Scientist: The target is a type II toxin-antitoxin system RelE/ParE family toxin from Burkholderiales, possibly just one domain of it: MSIKPMEGIWEVLLTETAEQDYIDIIRWTVQNFGEHQAKTYSLTLNLALATLEKSPNIIGAKQREELGARIYTLHVVRNGKKGRHIIVFCASERNTIEVLRLLHDSMDFESHL

The starting antibody Fv, numbered sequentially along each chain, is: VH: EVQLVQSGPELKKPGASVKVSCKASGYVFTLHGINWVRQAPGQGLEWMGWIRVFSGITTYADDFKGRFVFSLDTSVSTAYLQISSLKAEDTAVYYCERRSRDSNWGQGTLVTVSS VL: DIQVTQSPSSLSASVGDRVTITCITSTDIKKNLNWYQQKPGKVPKLLISGASELRPGVPSRFSGSGSGTDFTLTISSLQPEDVATYYCLQYYSRPYTFGQGTKVEIK

This is the structural model for those sequences.
């Protein structure tokens, strides 16, 4: 499905599972790299999520029909470099984007959806 | 458990200002926007507008552009509604609401404006 | 702005009656409509999202239908605890718009 550019602001909503993914990522980052790095990475994740507010058809978003109708992935990027996480989302409503998961780029997405 | 706890009732005179707080807990505050909804006594619900917590971007319904200002303090996970130049017709219960797939409402803050 | 017209404004029915409440929107909003219940003295509660998705914990006597411009909330068998005011909300585009509400009472 191709989503036409939308006037107005899309509402980005995280599922409970996606929010837990976010928490787990930040907790792991604190444990391994400390609070400063965790704050930096949370900003990176929040900026990636905020990018979806403009349109689900942003640069870097890929339609993943093999995962389901209207399923997309967006690789989290920081300073032009790919991070280790991918936002899995659904654009099932015109002004609403539903974030399903935040997965590590090494994961089998189908088994986690 | 998601909770939105609002500040207590306010009694104000016309021309004063009020700042209603909405303290969030049980979720990552920056991931979800906050809607503000007004309900005048005996009346229906009115969507006032919305603030995207991460970016601070606001949208106000037309009737609420001007004297109504949404703001945030992310360090204490709190959203605010400030109403300036209060008028008697501002007397209402003001709700904050977090909208996700579910809907979580604060308990409401009664603001009464009378001489 | 999208206008939402909710009807009736009030109704009175007996326990066990089938109750229907309608919302009509001024433009096609697809399925971007929620139904809320507000019992006297309480905060609003989301019953149905996306026009027809019943929220967890909501009794199965509640159902929602519709798409486009015409939407219906149905209570298949009215119970005493269903005394409330019901609101629809369109969230297709900002500003979002509530219907005016339908007050449901028991005869």
């Amino acid at each position: 499905m191709s989503i036409k550019p939308m006037e107005g602001i899309w509402e980005v909503l995280l599922t409970e599972t996606a929010e837990q993914d976010y928490i787990d990522i930040i907790r792991w980052t604190v444990q391994n790299f400390g609070e400063h790095q965790a704050k930096t990475y949370s900003l990176t994740l929040n900026l990636a999520l905020a990018t979806l507010e403009k349109s689900p058809n942003i640069i870097g978003a890929k339609q993943r029909e093999e995962l389901g109708a209207r399923i997309y992935t967006l690789h989290v990027v920081r300073n032009g470099k790919k991070g280790r996480h991918i936002i899995v989302f659904c654009a099932s409503e015109r002004n609403t984007i539903e974030v399903l998961r935040l997965l590590h780029d090494s994961m089998d997405f189908e088994s986690h959806l | 458990e998601v909770q939105l706890v609002q500040s207590g009732p306010e009694l104000k005179k016309p021309g004063a200002s009020v700042k209603v707080s909405c303290k969030a807990s049980g979720y990552v505050f920056t991931l979800h926007g906050i809607n503000w909804v007004r309900q005048a006594p005996g009346q229906g619900l009115e969507w006032m507008g919305w603030i995207r917590v991460f970016s601070g971007i606001t949208t106000y319904a037309d009737d609420f552009k001007g004297r109504f200002v949404f703001s945030l303090d992310t360090s204490v996970s709190t959203a605010y509604l400030q109403i300036s130049s209060l008028k008697a017709e501002d007397t209402a219960v003001y709700y904050c609401e977090r909208r996700s797939r579910d809907s979580n409402w604060g308990q409401g803050t009664l603001v009464t404006v009378s001489s | 702005d999208i206008q939402v017209t909710q009807s009736p404004s009030s109704l009175s029915a007996s326990v066990g009656d089938r109750v229907t409440i309608t919302c009509i929107t001024s433009t096609d909003i697809k399925k971007n409509l929620n139904w809320y219940q507000q019992k006297p003295g309480k905060v609003p509660k989301l019953l149905i999202s996306g026009a027809s998705e019943l929220r967890p914990g909501v009794p199965s006597r509640f159902s929602g239908s519709g798409s486009g411009t015409d939407f219906t909330l149905t209570i298949s068998s009215l119970q005493p605890e269903d005394v409330a005011t019901y609101y629809c909300l369109q969230y297709y585009s900002r500003p979002y718009t509530f219907g005016q509400g339908t007050k449901v009472e028991i005869k």

Colleague: All the structures and binding effects here are computed estimates, and none has been tested by experiment.

Scientist: What does heavy-chain F54L do in the first step?

Colleague: The modelled interaction gets weaker. In CDR-H2, Phe54 rests against the target's helical residues Asn46, Leu47 and Ala50. With leucine, the antibody has no reliable placement, so the ring may be needed in this starting arrangement. The starting design remains the parent.

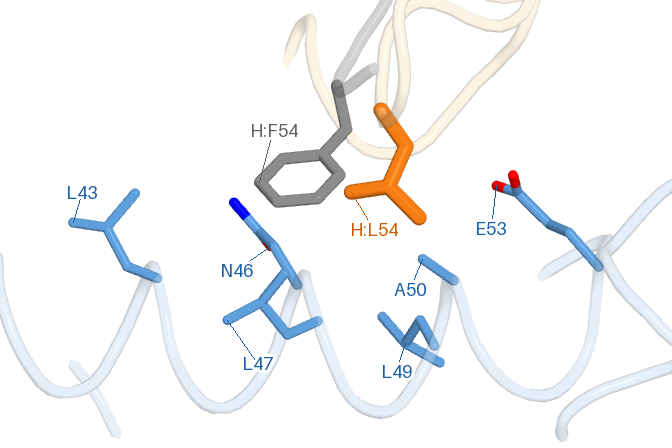
Heavy-chain F54L near the target's Asn46, Leu47 and Ala50, with the old side chain gray, the new one orange and target residues blue. Only one of the repeated predictions is pictured each time, with dashes for its possible hydrogen bonds; the discussion ignores those that don't recur across predictions.

Scientist: And light-chain R94Q?

Colleague: That is a better predicted binder and becomes the parent. Arg94 in CDR-L3 hydrogen-bonded to the backbone of the target's Ile9, whereas glutamine has no consistent contact. The antibody shifts, though: heavy-chain Phe54 trades the target's Asn46 and Leu47 for Val12 and Leu49, and heavy-chain Trp50 meets the target's Glu11. Heavy-chain Val28 loses its backbone bond to the target's Glu19. The benefit probably comes from this repositioning.

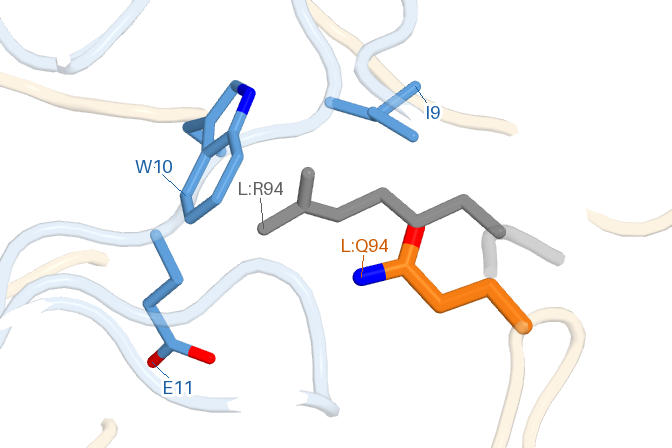
Light-chain R94Q with the target's Ile9, Trp10 and Glu11.

Scientist: What about heavy-chain F54G?

Colleague: Predicted binding weakens, so the parent stays. Phe54 covered the target's Val12, Leu49, Ala50 and Glu53, while glycine only grazes Asn46. The antibody moves and gains contacts through CDR-H3, but these apparently cannot make up for uncovering a largely hydrophobic patch.

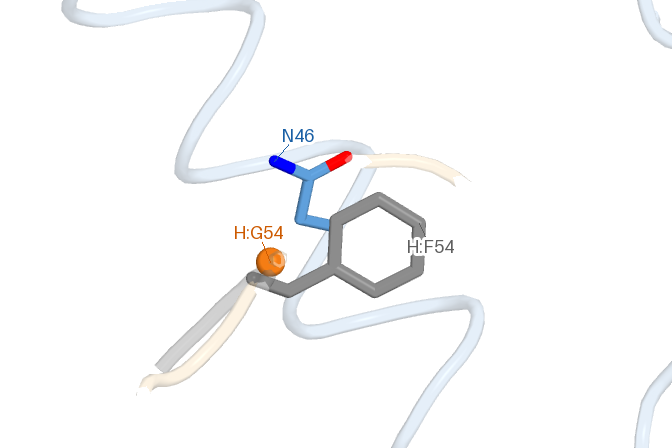
Heavy-chain F54G near the target's Asn46, with the old binder laid onto the new pose.

Scientist: How does light-chain N32Y fare?

Colleague: It strengthens the modelled interaction and is carried forward. Asn32 in CDR-L1 made a hydrogen bond to the target's Arg94. Tyrosine lies against both Glu93 and Arg94 in that target loop and hydrogen-bonds to Glu93. A broad ring with a polar tip plausibly suits these long, charged side chains.

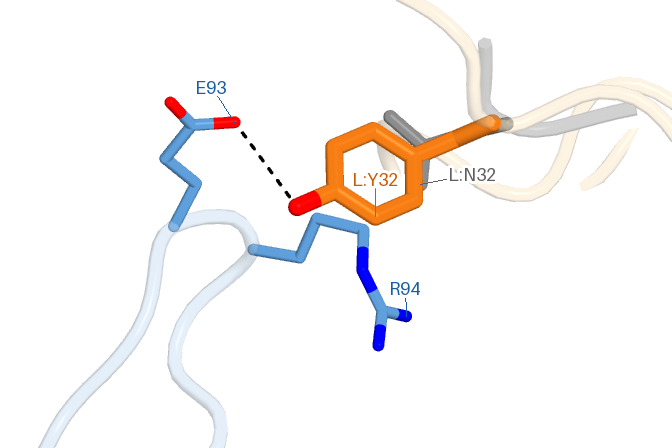
Light-chain N32Y with the target's Glu93 and Arg94.

Scientist: What happens with light-chain Y91F?

Colleague: Predicted binding is about the same, and the parent keeps tyrosine. Either CDR-L3 residue sits against the target's Arg94 and bonds to it through the backbone, so the hydroxyl seems dispensable.

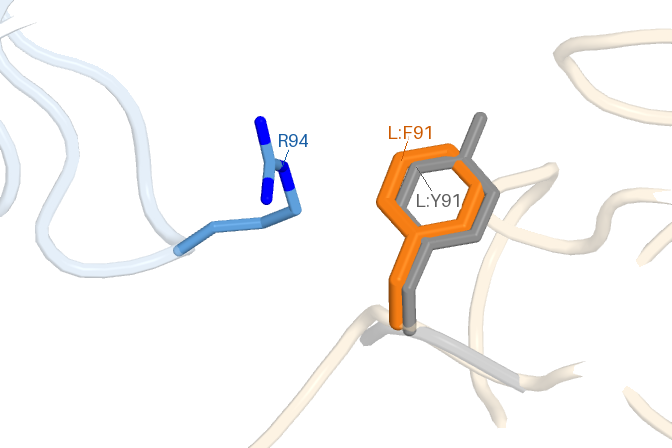
Light-chain Y91F with the target's Arg94.

Scientist: Suppose we combine heavy-chain V28P+F54Y with light-chain Y32F+Y91W?

Colleague: The result is a much poorer predicted binder, and we keep the parent. No dependable complex emerges. Heavy-chain Val28 in CDR-H1 had touched the target's Tyr22 and Ile23, and proline constrains the backbone there. Light-chain Tyr32 loses its hydroxyl, and the other two rings grow. No single swap can be blamed.

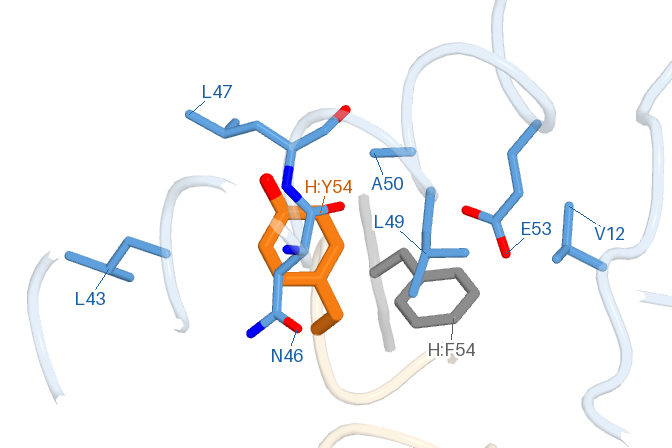
Heavy-chain F54Y, one of the combined swaps, with the target's Val12, Leu49, Ala50 and Glu53.

Scientist: And heavy-chain F54Y alone?

Colleague: The modelled interaction is essentially unchanged, so the parent stays. Tyrosine retains only the target's Ala50 among phenylalanine's partners, and heavy-chain Thr30 loses its bond to the target's Asn46. The contacts don't explain why this costs so little, but F54Y by itself cannot account for the previous step.

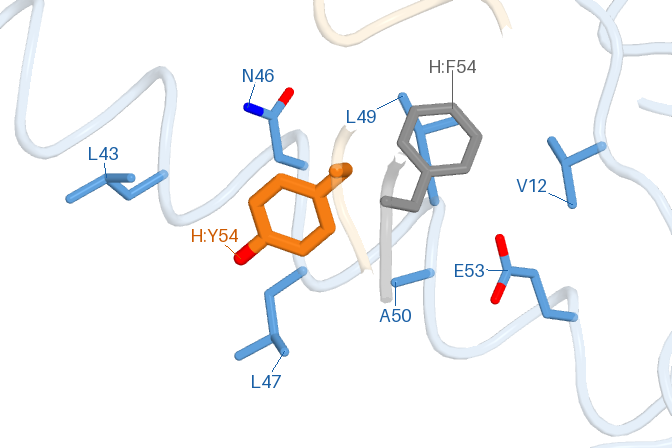
Heavy-chain F54Y with the target's Ala50 and neighbors including Val12 and Leu49.

Scientist: What comes of heavy-chain V28N+L31I+W50L+D102H?

Colleague: Predicted binding falls sharply, and the swaps are dropped. The antibody finds no convincing position. Three contacts are altered at once, including heavy-chain Leu31 against the target's Leu14, Glu19 and Tyr22. Removing heavy-chain Asp102 might ease repulsion from the target's Glu16, but any such benefit is hidden.

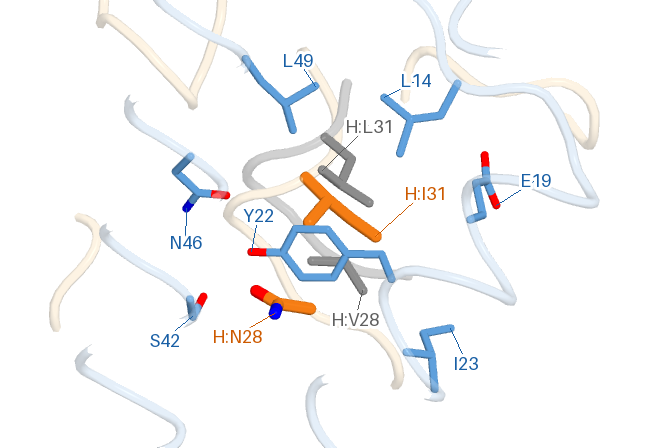
Heavy-chain V28N+L31I with the target's Leu14, Glu19, Tyr22 and Ile23.

Scientist: How about heavy-chain R52N?

Colleague: It is a poorer predicted binder than the parent, which stays. Arg52 in CDR-H2 lay against the target's Ile9 and Glu53. Asparagine hydrogen-bonds to Glu53 but no longer reaches Ile9. Heavy-chain Thr30, Leu-facing Phe54 and Ser55 also each lose a contact, suggesting that the shorter, neutral side chain unsettles its surroundings.

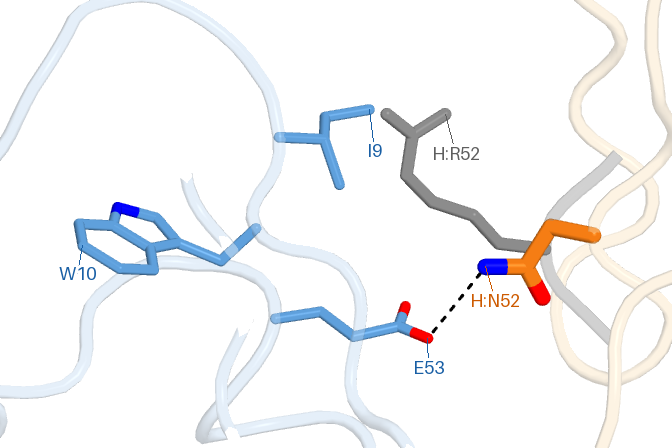
Heavy-chain R52N with the target's Ile9, Trp10 and Glu53.

Scientist: And heavy-chain L31E?

Colleague: The modelled interaction gets far weaker, so leucine stays. It nestled among the target's Leu14, Glu19 and Tyr22, and with glutamate the placement becomes uncertain. Burying a negative charge among hydrophobic groups and beside another glutamate is the likely cost.

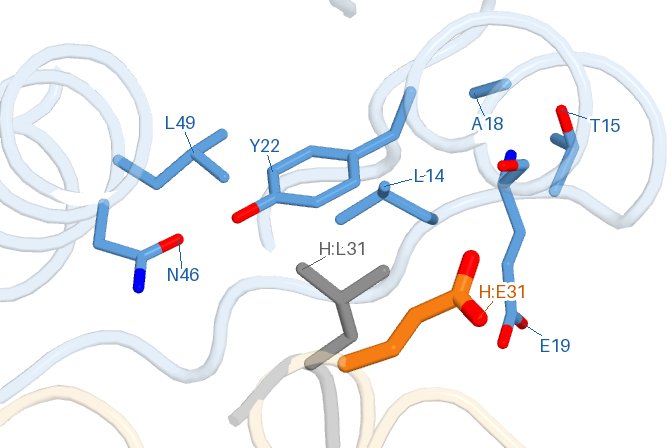
Heavy-chain L31E laid onto the earlier design's pose, with the target's Leu14, Glu19 and Tyr22.

Scientist: What about heavy-chain Y27I+F54S+D102V with light-chain Y91K?

Colleague: That makes a much poorer predicted binder, with no trustworthy pose, and the parent stands. Heavy-chain Tyr27 only brushed the target's Glu19. Serine offers little to the patch that heavy-chain Phe54 covered, and light-chain Lys91 would bring positive charge near the target's Arg94. Either could hurt, but their effects aren't separated.

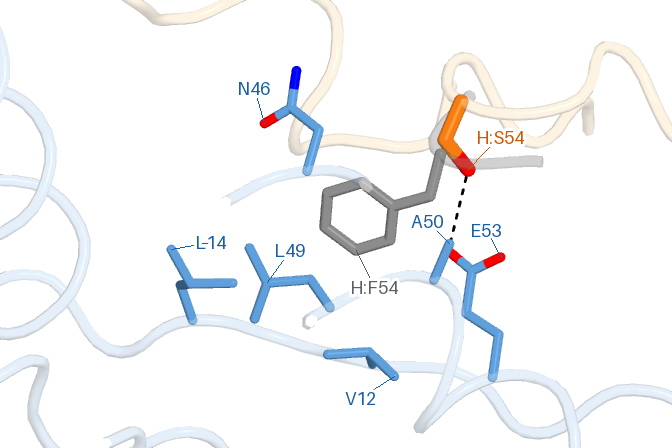
Heavy-chain F54S with the target's Val12, Leu49, Ala50 and Glu53.

Scientist: What does heavy-chain F54L do on the current parent?

Colleague: This time the modelled interaction gets much stronger, giving a new parent. Leucine keeps the target's Val12, Leu49, Ala50 and Glu53 and adds Asn46. Light-chain Lys30 also gains a salt bridge to the target's Glu93. Since the first step, light-chain R94Q+N32Y has come in and the antibody has shifted, so leucine probably fits the patch this position now faces.

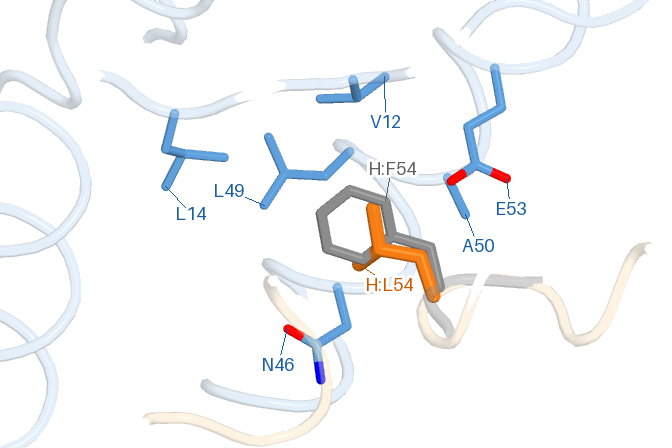
Heavy-chain F54L with the target's Val12, Asn46, Leu49, Ala50 and Glu53.

Scientist: And heavy-chain R52K?

Colleague: Predicted binding is far weaker, and arginine stays. Lysine still touches the target's Ile9 and Glu53 and even adds a bond to the backbone of Trp10, while light-chain Lys30 loses its salt bridge. These contacts don't fully explain so large a drop, but positive charge alone appears insufficient.

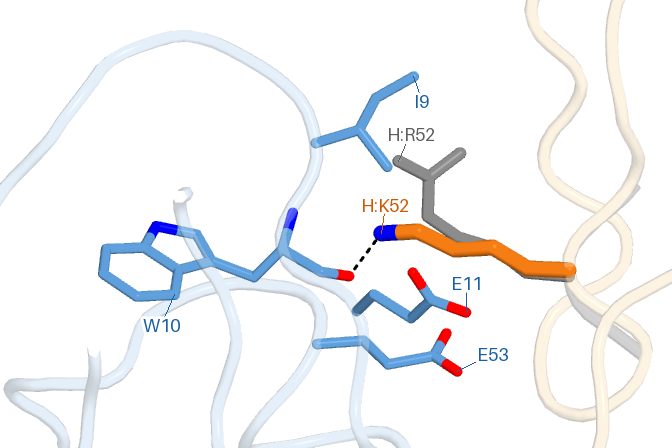
Heavy-chain R52K with the target's Ile9, Trp10 and Glu53.

Scientist: What about heavy-chain R52H?

Colleague: Histidine also gives a much poorer predicted binder and is discarded. No clear pose forms. Being shorter and mostly neutral, it may be unable to span the target's Ile9 and Glu53 as arginine does.

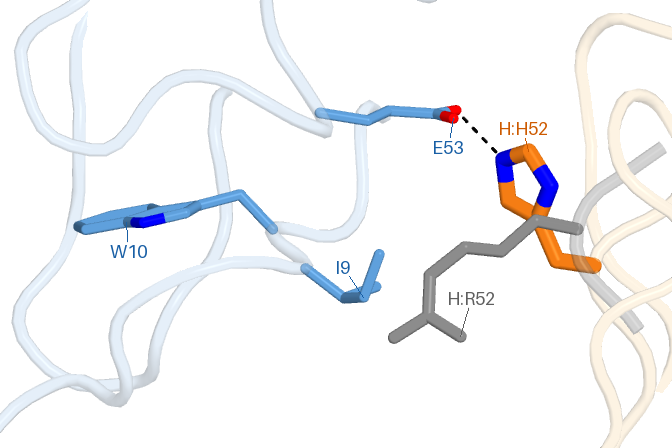
Heavy-chain R52H with the target's Ile9, Trp10 and Glu53.

Scientist: How does heavy-chain R52Y+L54K+R99N with light-chain K30Y turn out?

Colleague: The modelled interaction weakens greatly, leaving the parent in place. The complex is no longer well defined. The swaps remove two salt bridges, from heavy-chain Arg99 to the target's Glu11 and from light-chain Lys30 to its Glu93. They also replace heavy-chain Arg52 and put a charge at the hydrophobic patch, so several causes are possible.

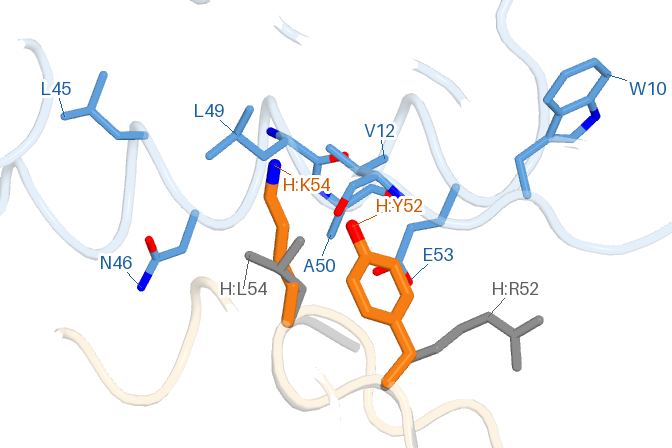
Heavy-chain R52Y+L54K laid onto the earlier design's pose, with the target's Val12, Leu49, Ala50 and Glu53.

Scientist: And heavy-chain V53T+T58P with light-chain E53T+P95L?

Colleague: Together they make a better predicted binder, which becomes the parent. None of the four positions has a lasting target contact before or after. However, light-chain Gln94 now bonds to the backbones of the target's Ile9 and Asn95 and rests against Glu11. Heavy-chain Leu54 leaves the target's Glu53, light-chain Tyr32 loses its bond to the target's Glu93, and light-chain Tyr91 keeps only its backbone bond to the target's Arg94. An indirect change in loop shape is plausible, though no one swap can take the credit.

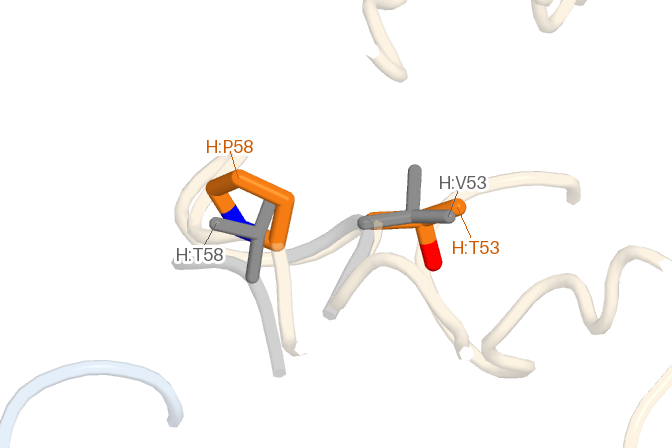
Heavy-chain V53T+T58P, with no target residue close enough to be drawn.

Scientist: What happens with heavy-chain V28K+H32R+R52N and light-chain Q94S?

Colleague: Predicted binding drops steeply, and the parent is retained. The antibody has no credible placement. Heavy-chain His32 had hydrogen-bonded to the target's Glu19, and serine may be too short for the bonds light-chain Gln94 made. R52N was unfavorable alone on an earlier parent, but its share here is unknown.

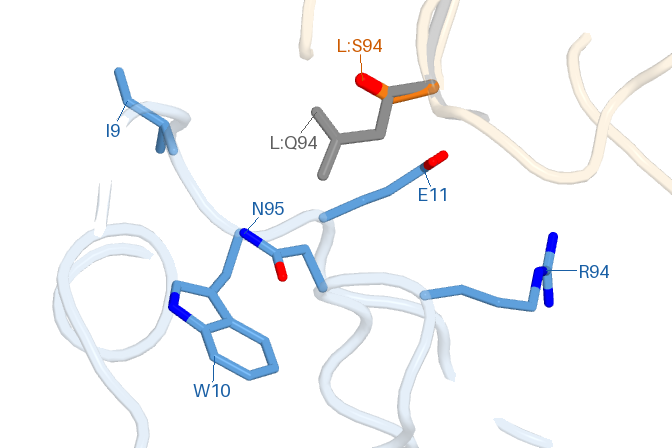
Light-chain Q94S laid onto the earlier design's pose, with the target's Ile9, Glu11 and Asn95.

Scientist: Which design comes out best overall?

Colleague: The one carrying heavy-chain V53T+F54L+T58P and light-chain N32Y+E53T+R94Q+P95L. It is a far better predicted binder than the start, with a confidently modelled interface: VH: EVQLVQSGPELKKPGASVKVSCKASGYVFTLHGINWVRQAPGQGLEWMGWIRTLSGIPTYADDFKGRFVFSLDTSVSTAYLQISSLKAEDTAVYYCERRSRDSNWGQGTLVTVSS VL: DIQVTQSPSSLSASVGDRVTITCITSTDIKKYLNWYQQKPGKVPKLLISGASTLRPGVPSRFSGSGSGTDFTLTISSLQPEDVATYYCLQYYSQLYTFGQGTKVEIK

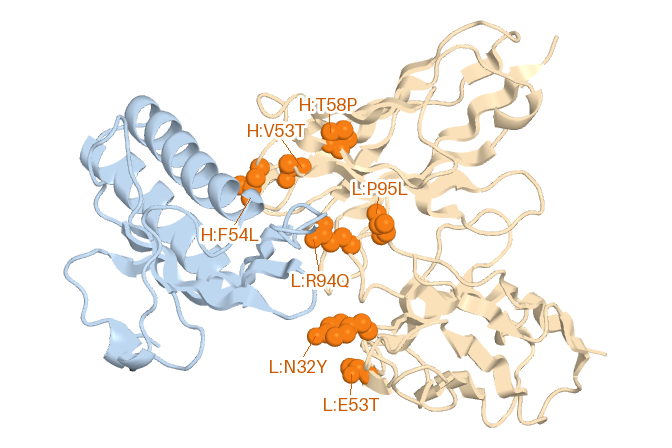
The final complex, with the target pale blue, the binder pale orange and side chains that differ from the start as orange spheres.

Scientist: So what does this target want from a binder?

Colleague: The predictions favor hydrophobic side chains in the heavy chain: Leu31 against the target's Leu14 and Tyr22, Val28 against Tyr22 and Ile23, and, in the shifted pose, Leu54 against Val12, Leu49 and Ala50. At heavy-chain position 52, beside the target's Ile9 and Glu53, they prefer arginine to asparagine, lysine or histidine.

The target's glutamates take polar or positive partners: heavy-chain His32 for Glu19, heavy-chain Arg99 for Glu11 and light-chain Lys30 for Glu93, although none was swapped alone. In the light chain, the predictions favor Tyr32 against the target's Arg94, with Tyr91 and Tyr92 alongside, and Gln94 reaching the target's backbone.

They argue against a negative charge at heavy-chain position 31, glycine at heavy-chain position 54, and replacing several contact residues at once. They also warn against assuming that a swap behaves the same way once the pose has changed.